Substitutions in a minibinder against a glycosyltransferase family 4 protein

The target is a glycosyltransferase family 4 protein from Alphaproteobacteria, possibly a single domain of it.

Target sequence: MRIAQVSPLTEPVPPKLYSGTERVISWLTEELVALRHDVTLSASGDSVTPARLEPMWPRALRLDGSVRVPNALHTMMVEQVCRRAKDFDLLHFHLD

Starting binder sequence: DELFLGAMLLPDGTIVIVSSAYDRDAVKLLARIYEVLAKLRDGVRKDPELAERIYAAFEAFEERRGGGSSEEAVREFERFLERVVEEAAQ

Predicted complex (target, then binder):
């Protein structure tokens, strides 16, 4: 399937710090690529993945001290992914 | 925090999942669930009346979803999907 994995922007995928959500996304994305799915990961640009990375912000928000309105960025990311929903068979939004 | 896991199967066969999950056992279960959802998508694309029944079943499941551990929530969802697939096959 063509799969969109959508991560919070708080930490990279995989996370540098402790984060359950981004860790789970990293494991799931690796499993889905190993199963030969066409996986696109929407995450921060400092993420490392075997999937196709779509960087939604250059660095994870916890690591980027300049960002003051993280909820607005997450909303923009979700909206951008939804505009491309026809490119995918499955969209998975991970909540933090 | 307890796992939330919700899924929608849209009339055009597109699958949408919203979740929070915090352990590795849930990951393997989620990957298996994707295969079940792919089969439902194929059925939905071919039969609009089947699509209406499956959509209604997903809405009913979302209204009744229980709490619990992440693993238990994903297993309950997997059992639900297996029943839906079985009923759709007649």
């Amino acid at each position: 399937m063509r799969i969109a994995q959508v991560s919070p922007l708080t930490e990279p995928v995989p996370p540098k710090l402790y984060s359950g959500t981004e860790r789970v996304i990293s494991w799931l994305t690796e499993e889905l690529v190993a199963l030969r799915h066409d996986v696109t990961l929407s995450a921060s640009g400092d993420s490392v993945t075997p999937a196709r990375l779509e960087p939604m912000w250059p660095r994870a928000l916890r690591l980027d001290g300049s960002v003051r309105v993280p909820n607005a960025l997450h909303t923009m990311m979700v909206e951008q992914v939804c505009r491309r929903a026809k490119d995918f068979d499955l969209l998975h939004f991970h909540l933090d | 925090d307890e796992l939330f896991l919700g899924a929608m199967l849209l009339p055009d066969g597109t699958i949408v999942i919203v979740s929070s999950a915090y352990d590795r056992d849930a990951v393997k279960l989620l990957a298996r669930i994707y295969e079940v959802l792919a089969k439902l998508r194929d059925g939905v694309r071919k039969d609009p009346e089947l699509a209406e029944r499956i959509y209604a079943a997903f809405e009913a499941f979302e209204e009744r979803r229980g709490g619990g551990s992440s693993e238990e929530a994903v297993r309950e969802f997997e059992r639900f999907l297996e029943r839906v697939v079985e009923e759709a096959a007649q």

Every structure and binding effect described here is computed, and none is measured.

Mutant 1. Predicted binding after T to Y at position 14 and R to W at position 24 deteriorates relative to the starting binder, which is the first reference. On the binder's second strand, T14 only grazes target F88, D89 and L91, whereas Y14 rests against A85, D89 and L91. In the binder's first helix, W24 meets target W27 as R24 does, but binder V27 loses target L28. The added aromatic bulk brings no net benefit, and neither substitution can be singled out.

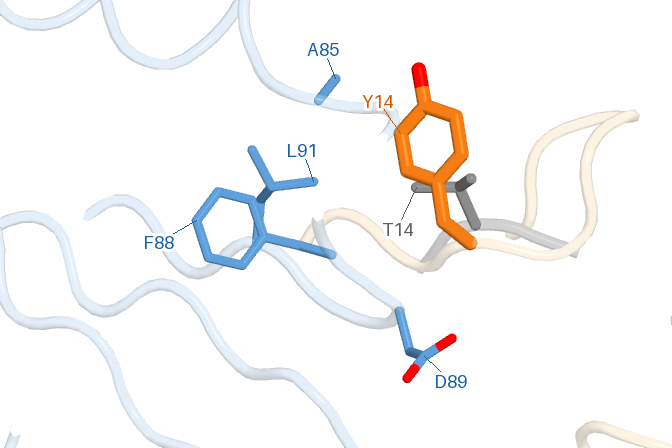
T to Y at binder position 14, with the old side chain in gray, the new one in orange and target A85, F88, D89 and L91 in blue. Only one of the repeated predictions is pictured each time, with dashes for its possible hydrogen bonds; the text goes by what most predictions agree on, which may be fewer bonds.

Mutant 2. Introduced into the binder, I to L at position 17 and A to L at position 88 give a predicted affinity that is about the same. Like I17, binder L17 lies against target L90 and H92 and forms backbone hydrogen bonds with L91 and F93, pairing the two proteins' strands. Binder position 88, in the third helix, makes no lasting target contact either way, and binder L37 gains target L90. Leucine seems an adequate hydrophobic substitute at 17. The reference stays.

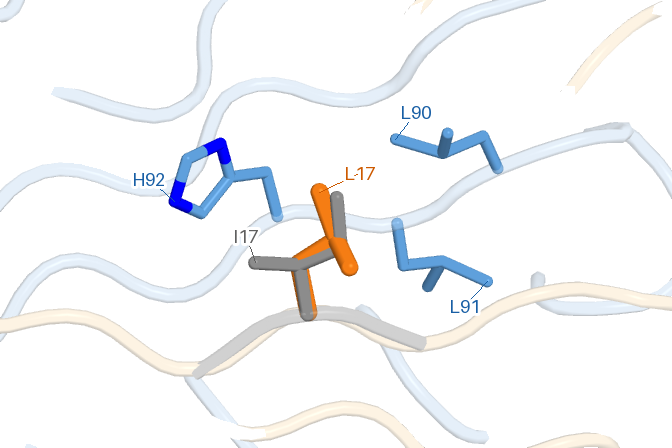
I to L at binder position 17, with target L90, L91 and H92.

Mutant 3. With V to K at position 16, A to Y at position 31 and Y to Q at position 34, the binder is predicted to bind much less tightly, and no reliable complex emerges. In the reference, binder V16 touches target F93 and binder A31 touches target E31. Binder Y34, in the first helix, covers target I3, L32 and L90 while hydrogen bonding to Q5 and H92. Losing that ring could be costly, but so could charge at 16 or bulk at 31. None is kept.

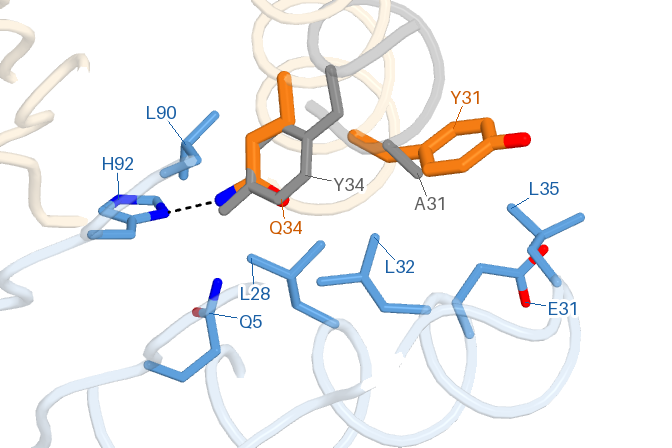
Y to Q at binder position 34 and A to Y at 31, with target residues including Q5, E31, L32, L90 and H92.

Mutant 4. Change: S to A at position 20 and A to P at position 38. Predicted effect on the binder's hold on the target: looser. Binder A20, in the loop after the second strand, keeps target L95, and binder P38 keeps target M1. One helical turn further on, binder R41 stops resting against target M1 and D89. Proline may distort this stretch of helix, though the lost serine hydroxyl could also matter. Both are dropped.

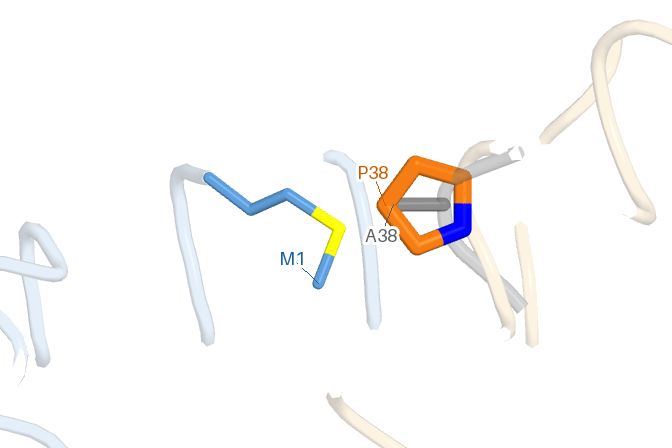
A to P at binder position 38, with target M1.

Mutant 5. Computed binding after S to E at position 19 and L to V at position 37 deteriorates sharply, leaving no credible placement of the binder. In the reference, binder S19 ends the paired strand, hydrogen bonding to target H92 and, through its backbone, to F93 and L95. Binder L37 only brushes target L90. A long, charged glutamate probably fits poorly where the small serine sits, although valine's share is unknown. The reference stands.

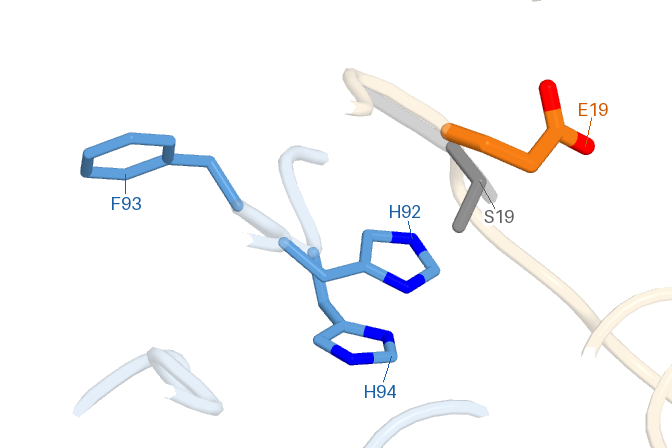
S to E at binder position 19, with target H92, F93 and H94.

Mutant 6. I to P at position 17 and A to L at position 31 give a predicted affinity that is severely compromised. The binder shifts, P17 has no stable target contact, and binder I15 loses target L90 and its backbone bonds to D89 and L91. Proline lacks the amide hydrogen needed for strand pairing, a likely cause. Binder L31 reaches target L28 and L32 as well as E31, and binder Y34 gains L28, but the pair is discarded.

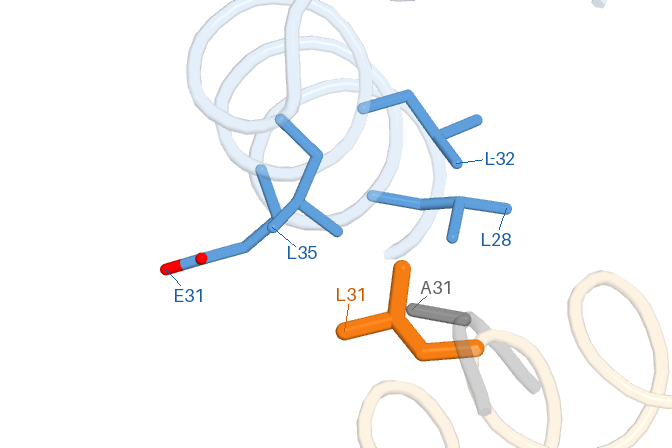
A to L at binder position 31, with target L28, E31, L32 and L35.

Mutant 7. With T to I at position 14 and L to R at position 30, the binder is expected to bind less tightly. Binder I14 leans on target K86, in place of threonine's faint contacts. In the first helix, R30 still touches target L28, as L30 does. That puts a charge beside a hydrophobic side chain, plausibly a poor match. Neither is carried forward.

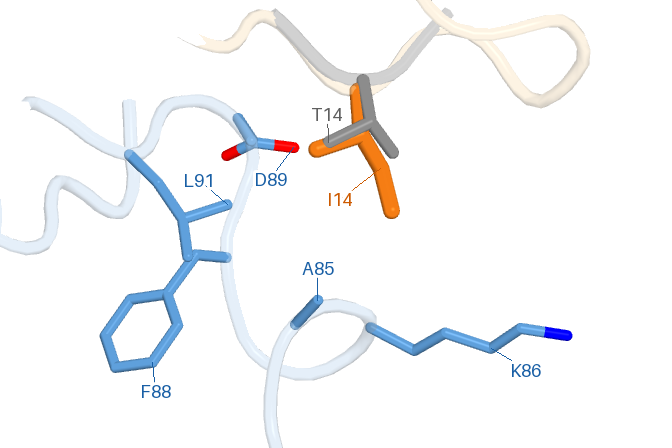
T to I at binder position 14, with target A85, K86, F88, D89 and L91.

Mutant 8. Change: R to V at position 24 and Y to L at position 34. Modelled effect on the binder's hold: looser. Binder V24 retains target W27, and binder V16 adds target L91. Binder L34 sits against target L28, L32 and L90, but gives up I3 and the hydrogen bonds to Q5 and H92. This suggests that the site rewards tyrosine's hydroxyl and reach, though position 24 may contribute. The reference is unchanged.

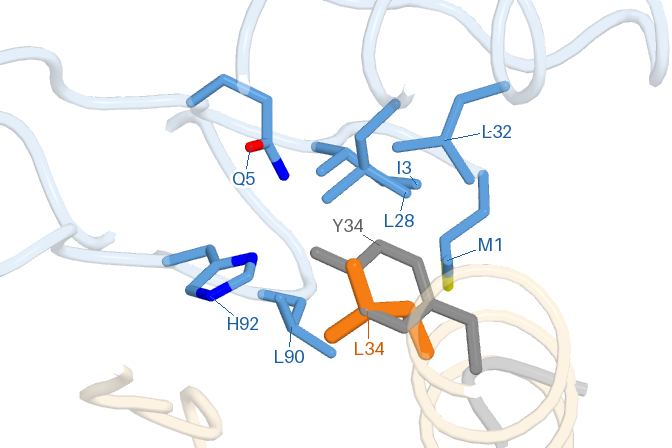
Y to L at binder position 34, with target residues including I3, Q5, L28, L32, L90 and H92.

Mutant 9. Predicted binding after T to I at position 14 and L to F at position 30 remains comparable. Binder I14 again meets target K86, F30 keeps target L28 and adds H92, and binder R41 loses target M1. This mutant differs from mutant 7 only at position 30, so phenylalanine is favored over arginine there, presumably because it keeps the contact nonpolar. With no clear gain, the reference stays.

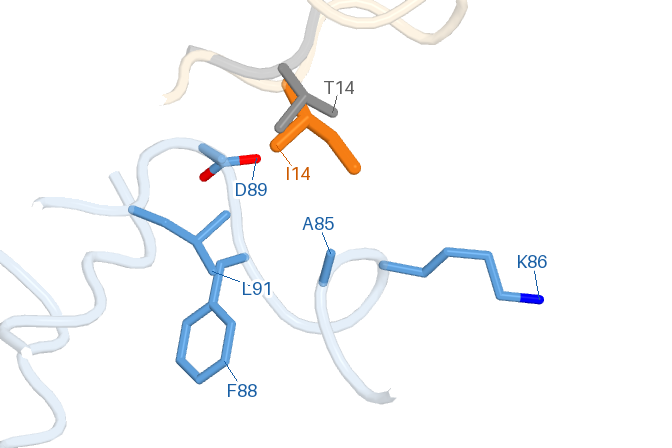
T to I at binder position 14, with target A85, K86, F88, D89 and L91.

Mutant 10. D to N at position 23 and L to R at position 30 give a computed affinity that is reduced. Binder D23, a loop residue, has only a marginal contact with target V24, and N23 has no persistent one. Binder R30 now scarcely reaches target L28. Arginine at 30 has accompanied a decline with two different partners, making it the likelier cause. Both are set aside.

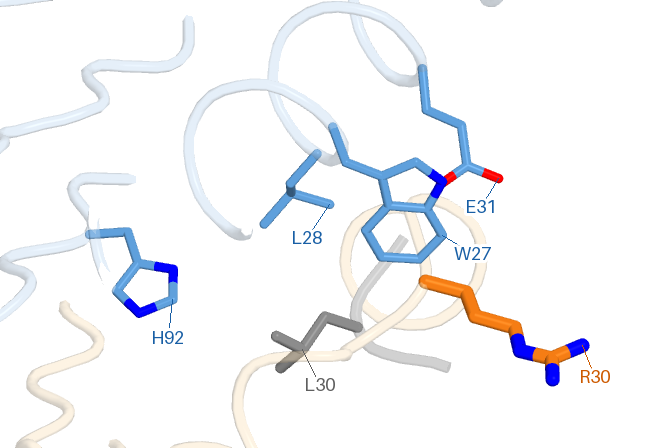
L to R at binder position 30, with target W27, L28, E31 and H92.

Mutant 11. With I to K at position 17 and R to V at position 24, the binder is predicted to bind far less tightly and finds no dependable position on the target. Mutant 8 also carries V24 yet still docks, so suspicion falls on K17. It would bring a charge to where isoleucine lies against target L90 and H92. Neither is retained.

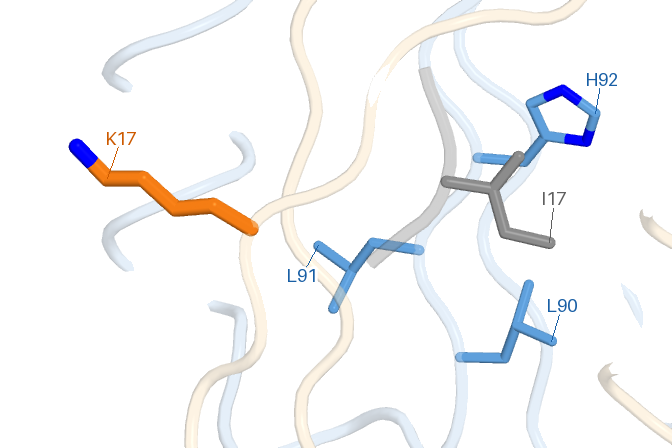
I to K at binder position 17, laid onto the earlier design's pose, with target L90, L91 and H92.

Mutant 12. Change: S to R at position 19, Y to K at position 22 and R to I at position 24. Predicted effect on the binder's hold: much looser. Binder R19 keeps the backbone bond to target F93 but loses H92 and L95, and binder V18 also loses L95. Binder K22 trades tyrosine's slight contacts with target G20 and V24 for a salt bridge to D96, which binder S20 also hydrogen bonds. Binder I24 still meets target W27. The new polar contacts apparently cannot offset a disturbed strand end, and the reference holds.

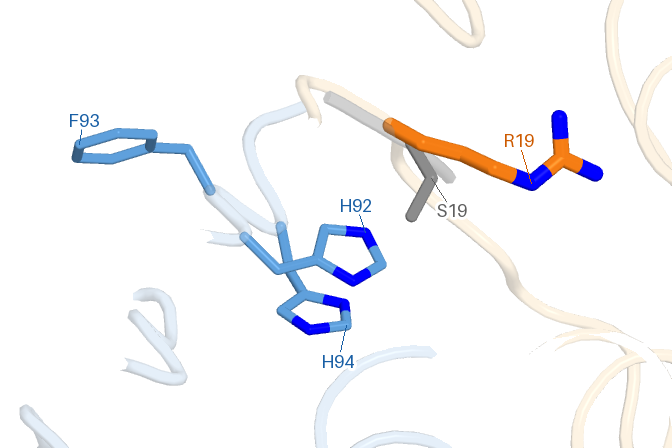
S to R at binder position 19, with target H92, F93 and H94.

Mutant 13. Modelled binding after F to I at position 4 and S to Q at position 19 deteriorates greatly. Binder position 4, in a loop, has no regular target contact before or after. Binder Q19 has a backbone hydrogen bond to target H92 but loses those to F93 and L95. Binder V18 and R41 lose target L95 and M1, respectively. Acidic, basic and neutral replacements at 19 have all accompanied large declines, which points to size as the problem. The pair is dropped.

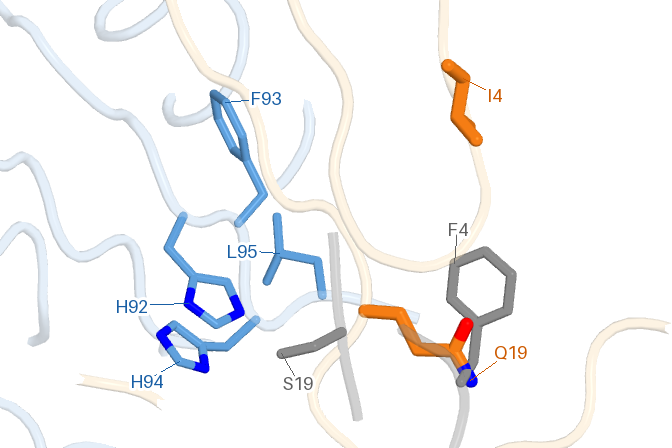
S to Q at binder position 19 and F to I at 4, with target H92, F93, H94 and L95.

Mutant 14. Introduced together, A to P at position 31, L to I at position 40 and R to K at position 45 give a predicted affinity that is improved. Where binder A31 touches target E31, P31 nestles against L28, L32 and L35. Its compact, nonpolar ring may suit these leucines despite proline's usual cost in a helix. Binder positions 40 and 45 stay clear of the target, but indirect effects cannot be excluded. Binder T14 gains target L91, while binder R41 eases off M1 and D89, so that same loss is unlikely to explain mutant 4 alone. This mutant becomes the reference.

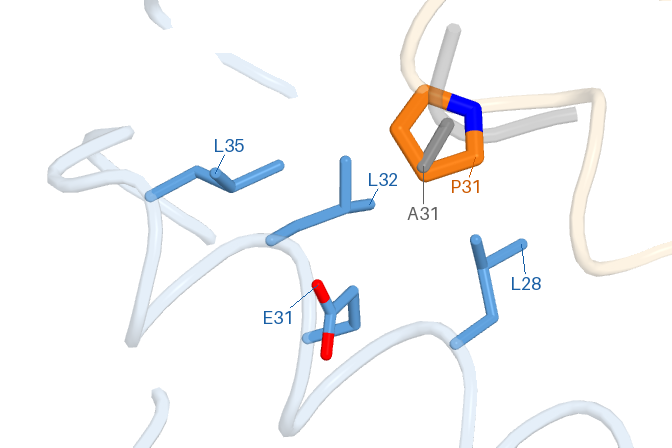
A to P at binder position 31, with target L28, E31, L32 and L35.

Mutant 15. With D to A at position 23 and L to K at position 30, the binder is expected to bind less tightly. Binder position 23 is out of contact in both versions. Binder L30 touches target L28 and H92 in the new reference, and K30 holds neither. Binder Y22 loses target V24 and a hydrogen bond to H94, and T14 loses target L91, although binder A26 and P31 gain contacts with the target helix. Positive charge again seems unwelcome at 30, and neither substitution is kept.

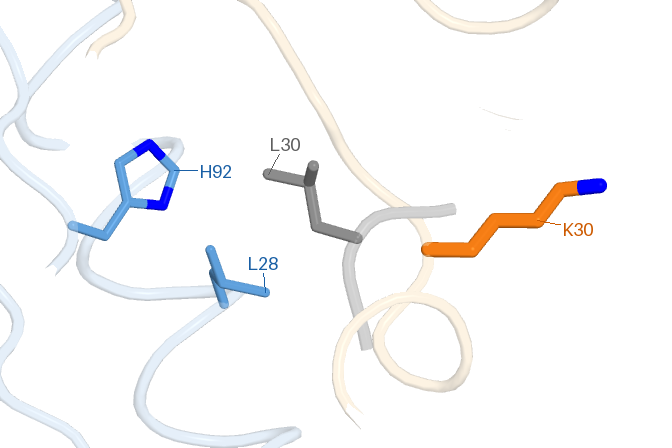
L to K at binder position 30, with target L28 and H92.

Mutant 16. Change: I to L at position 17 and V to N at position 18. Computed effect on the binder's hold: tighter. Binder L17 preserves the strand pairing and target H92 but leaves L90, which binder L37 picks up. Binder N18 only skims target F93, whereas V18 rests on F93 and L95. Binder P31 and Y34 gain target W27 and L28, respectively, while binder T14, S19 and S20 lose contacts along the target strand. These trades do not clearly explain the gain, and L17 shows no benefit in mutant 2. Both substitutions enter the reference.

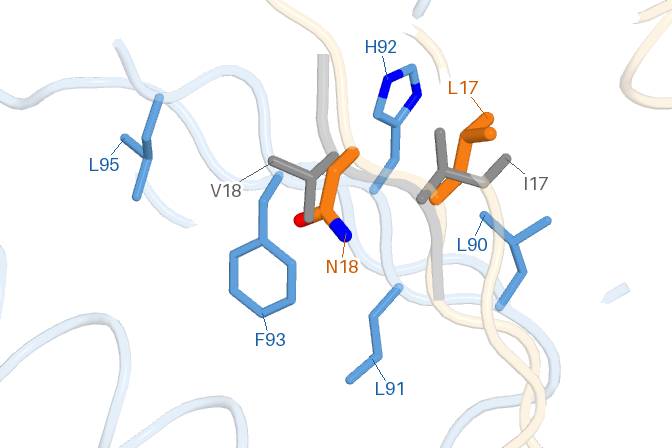
I to L at binder position 17 and V to N at 18, with target L90, L91, H92, F93 and L95.

Mutant 17. Predicted binding after L to I at position 5 and V to A at position 36 improves. Neither binder position, in the first strand and first helix respectively, has a lasting target contact before or after. Binder S19 recovers its backbone bond to target L95, and binder R41 loses target M1. A subtle adjustment of the binder's own fold is possible, but the contacts do not establish it. This is the new reference.

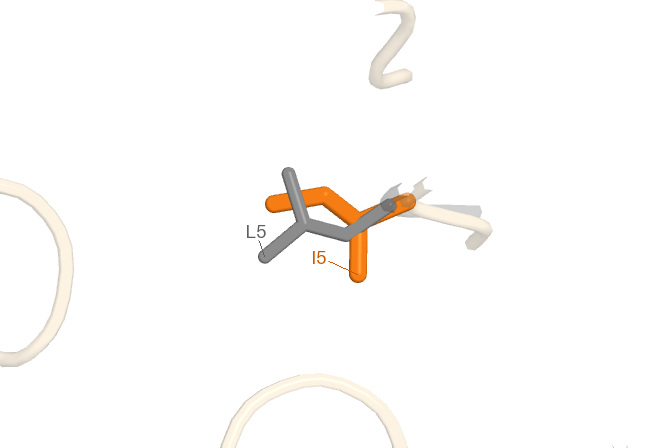
L to I at binder position 5, with no target residue close enough to be drawn.

Mutant 18. F to I at position 4 and S to K at position 20 give a predicted affinity that is compromised. In this reference, binder F4 and S20 both touch target L95. I4 loses that contact, K20 only brushes target L95 and D96, and binder S19 loses its backbone bond to L95. Either substitution could be loosening this end of the paired strands, and both are left out.

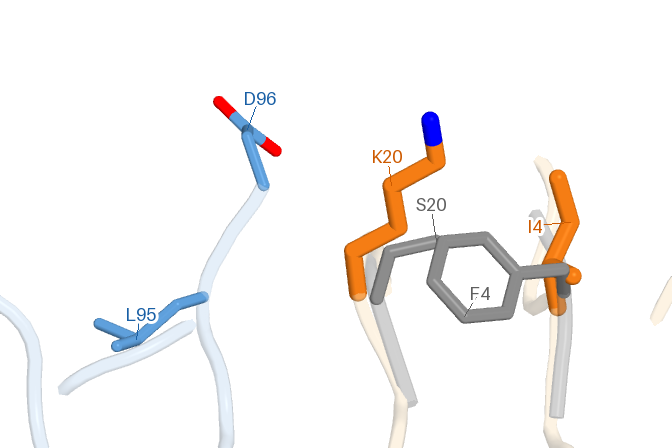
S to K at binder position 20 and F to I at 4, with target L95 and D96.

Mutant 19. With T to R at position 14 and S to K at position 20, the binder is predicted to bind far less tightly. In the reference, binder T14 hydrogen bonds to the backbone of target A85 and F88. R14 keeps only the A85 bond and lies against A85 and K86, where like charges may repel. Binder K20 loses target L95 and hardly reaches D96. Binder L17 and P31 gain target L90 and L28, respectively, but the decline exceeds that of mutant 18, which shares K20, suggesting that R14 adds a cost. Neither is adopted.

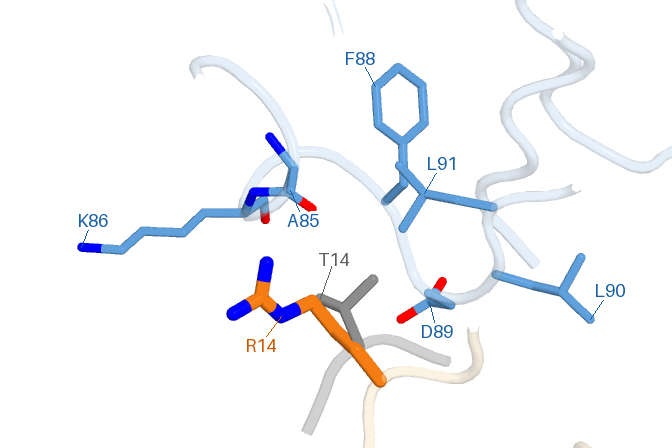
T to R at binder position 14, with target residues including A85, K86, F88 and D89.

The best design overall is mutant 17, predicted to bind far better than the starting binder and with a confidently modelled interface. It carries I5, L17, N18, P31, A36, I40 and K45.

Final binder sequence: DELFIGAMLLPDGTIVLNSSAYDRDAVKLLPRIYEALAKIRDGVKKDPELAERIYAAFEAFEERRGGGSSEEAVREFERFLERVVEEAAQ

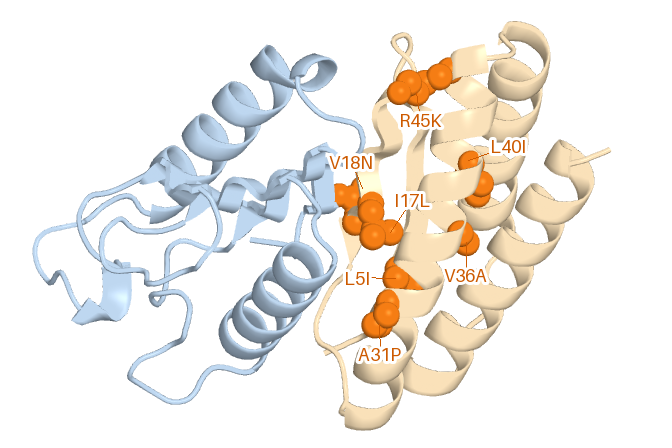
The final complex, with the target in pale blue, the binder in pale orange and the side chains that differ from the start as orange spheres.

Because the substitutions come in groups, preferences at single positions are inferences. The predictions favor a binder strand that pairs through its backbone at positions 15, 17 and 19 with target D89, L91, F93 and L95. Binder I15 and V16 supply hydrophobic contacts, and position 17 suits leucine or isoleucine, with proline and lysine best avoided. At 19 the predictions favor a small serine that hydrogen bonds to target H92, over glutamate, arginine or glutamine. Binder S20 and F4 flank target L95, and no replacement tried at either helps. At the strand's other end, binder T14 bonds to the target backbone, with isoleucine apparently tolerated and tyrosine and arginine appearing only in poorer mutants.

In the binder's first helix, the predictions favor tyrosine at 34, its ring covering target I3, L28, L32 and L90 and its hydroxyl available to Q5 and H92. Position 30 suits leucine or phenylalanine against target L28, rather than arginine or lysine. Compact proline at 31 accompanies a gain and ends up against target W27, although proline at 38 accompanies a loss. Binder Y22 and V27 add contacts with the target helix, and binder R41 forms a salt bridge with target D89. Overall, the predictions favor intact strand pairing backed by a largely hydrophobic helix face, with long charged side chains kept out of binder positions 17, 19, 20 and 30.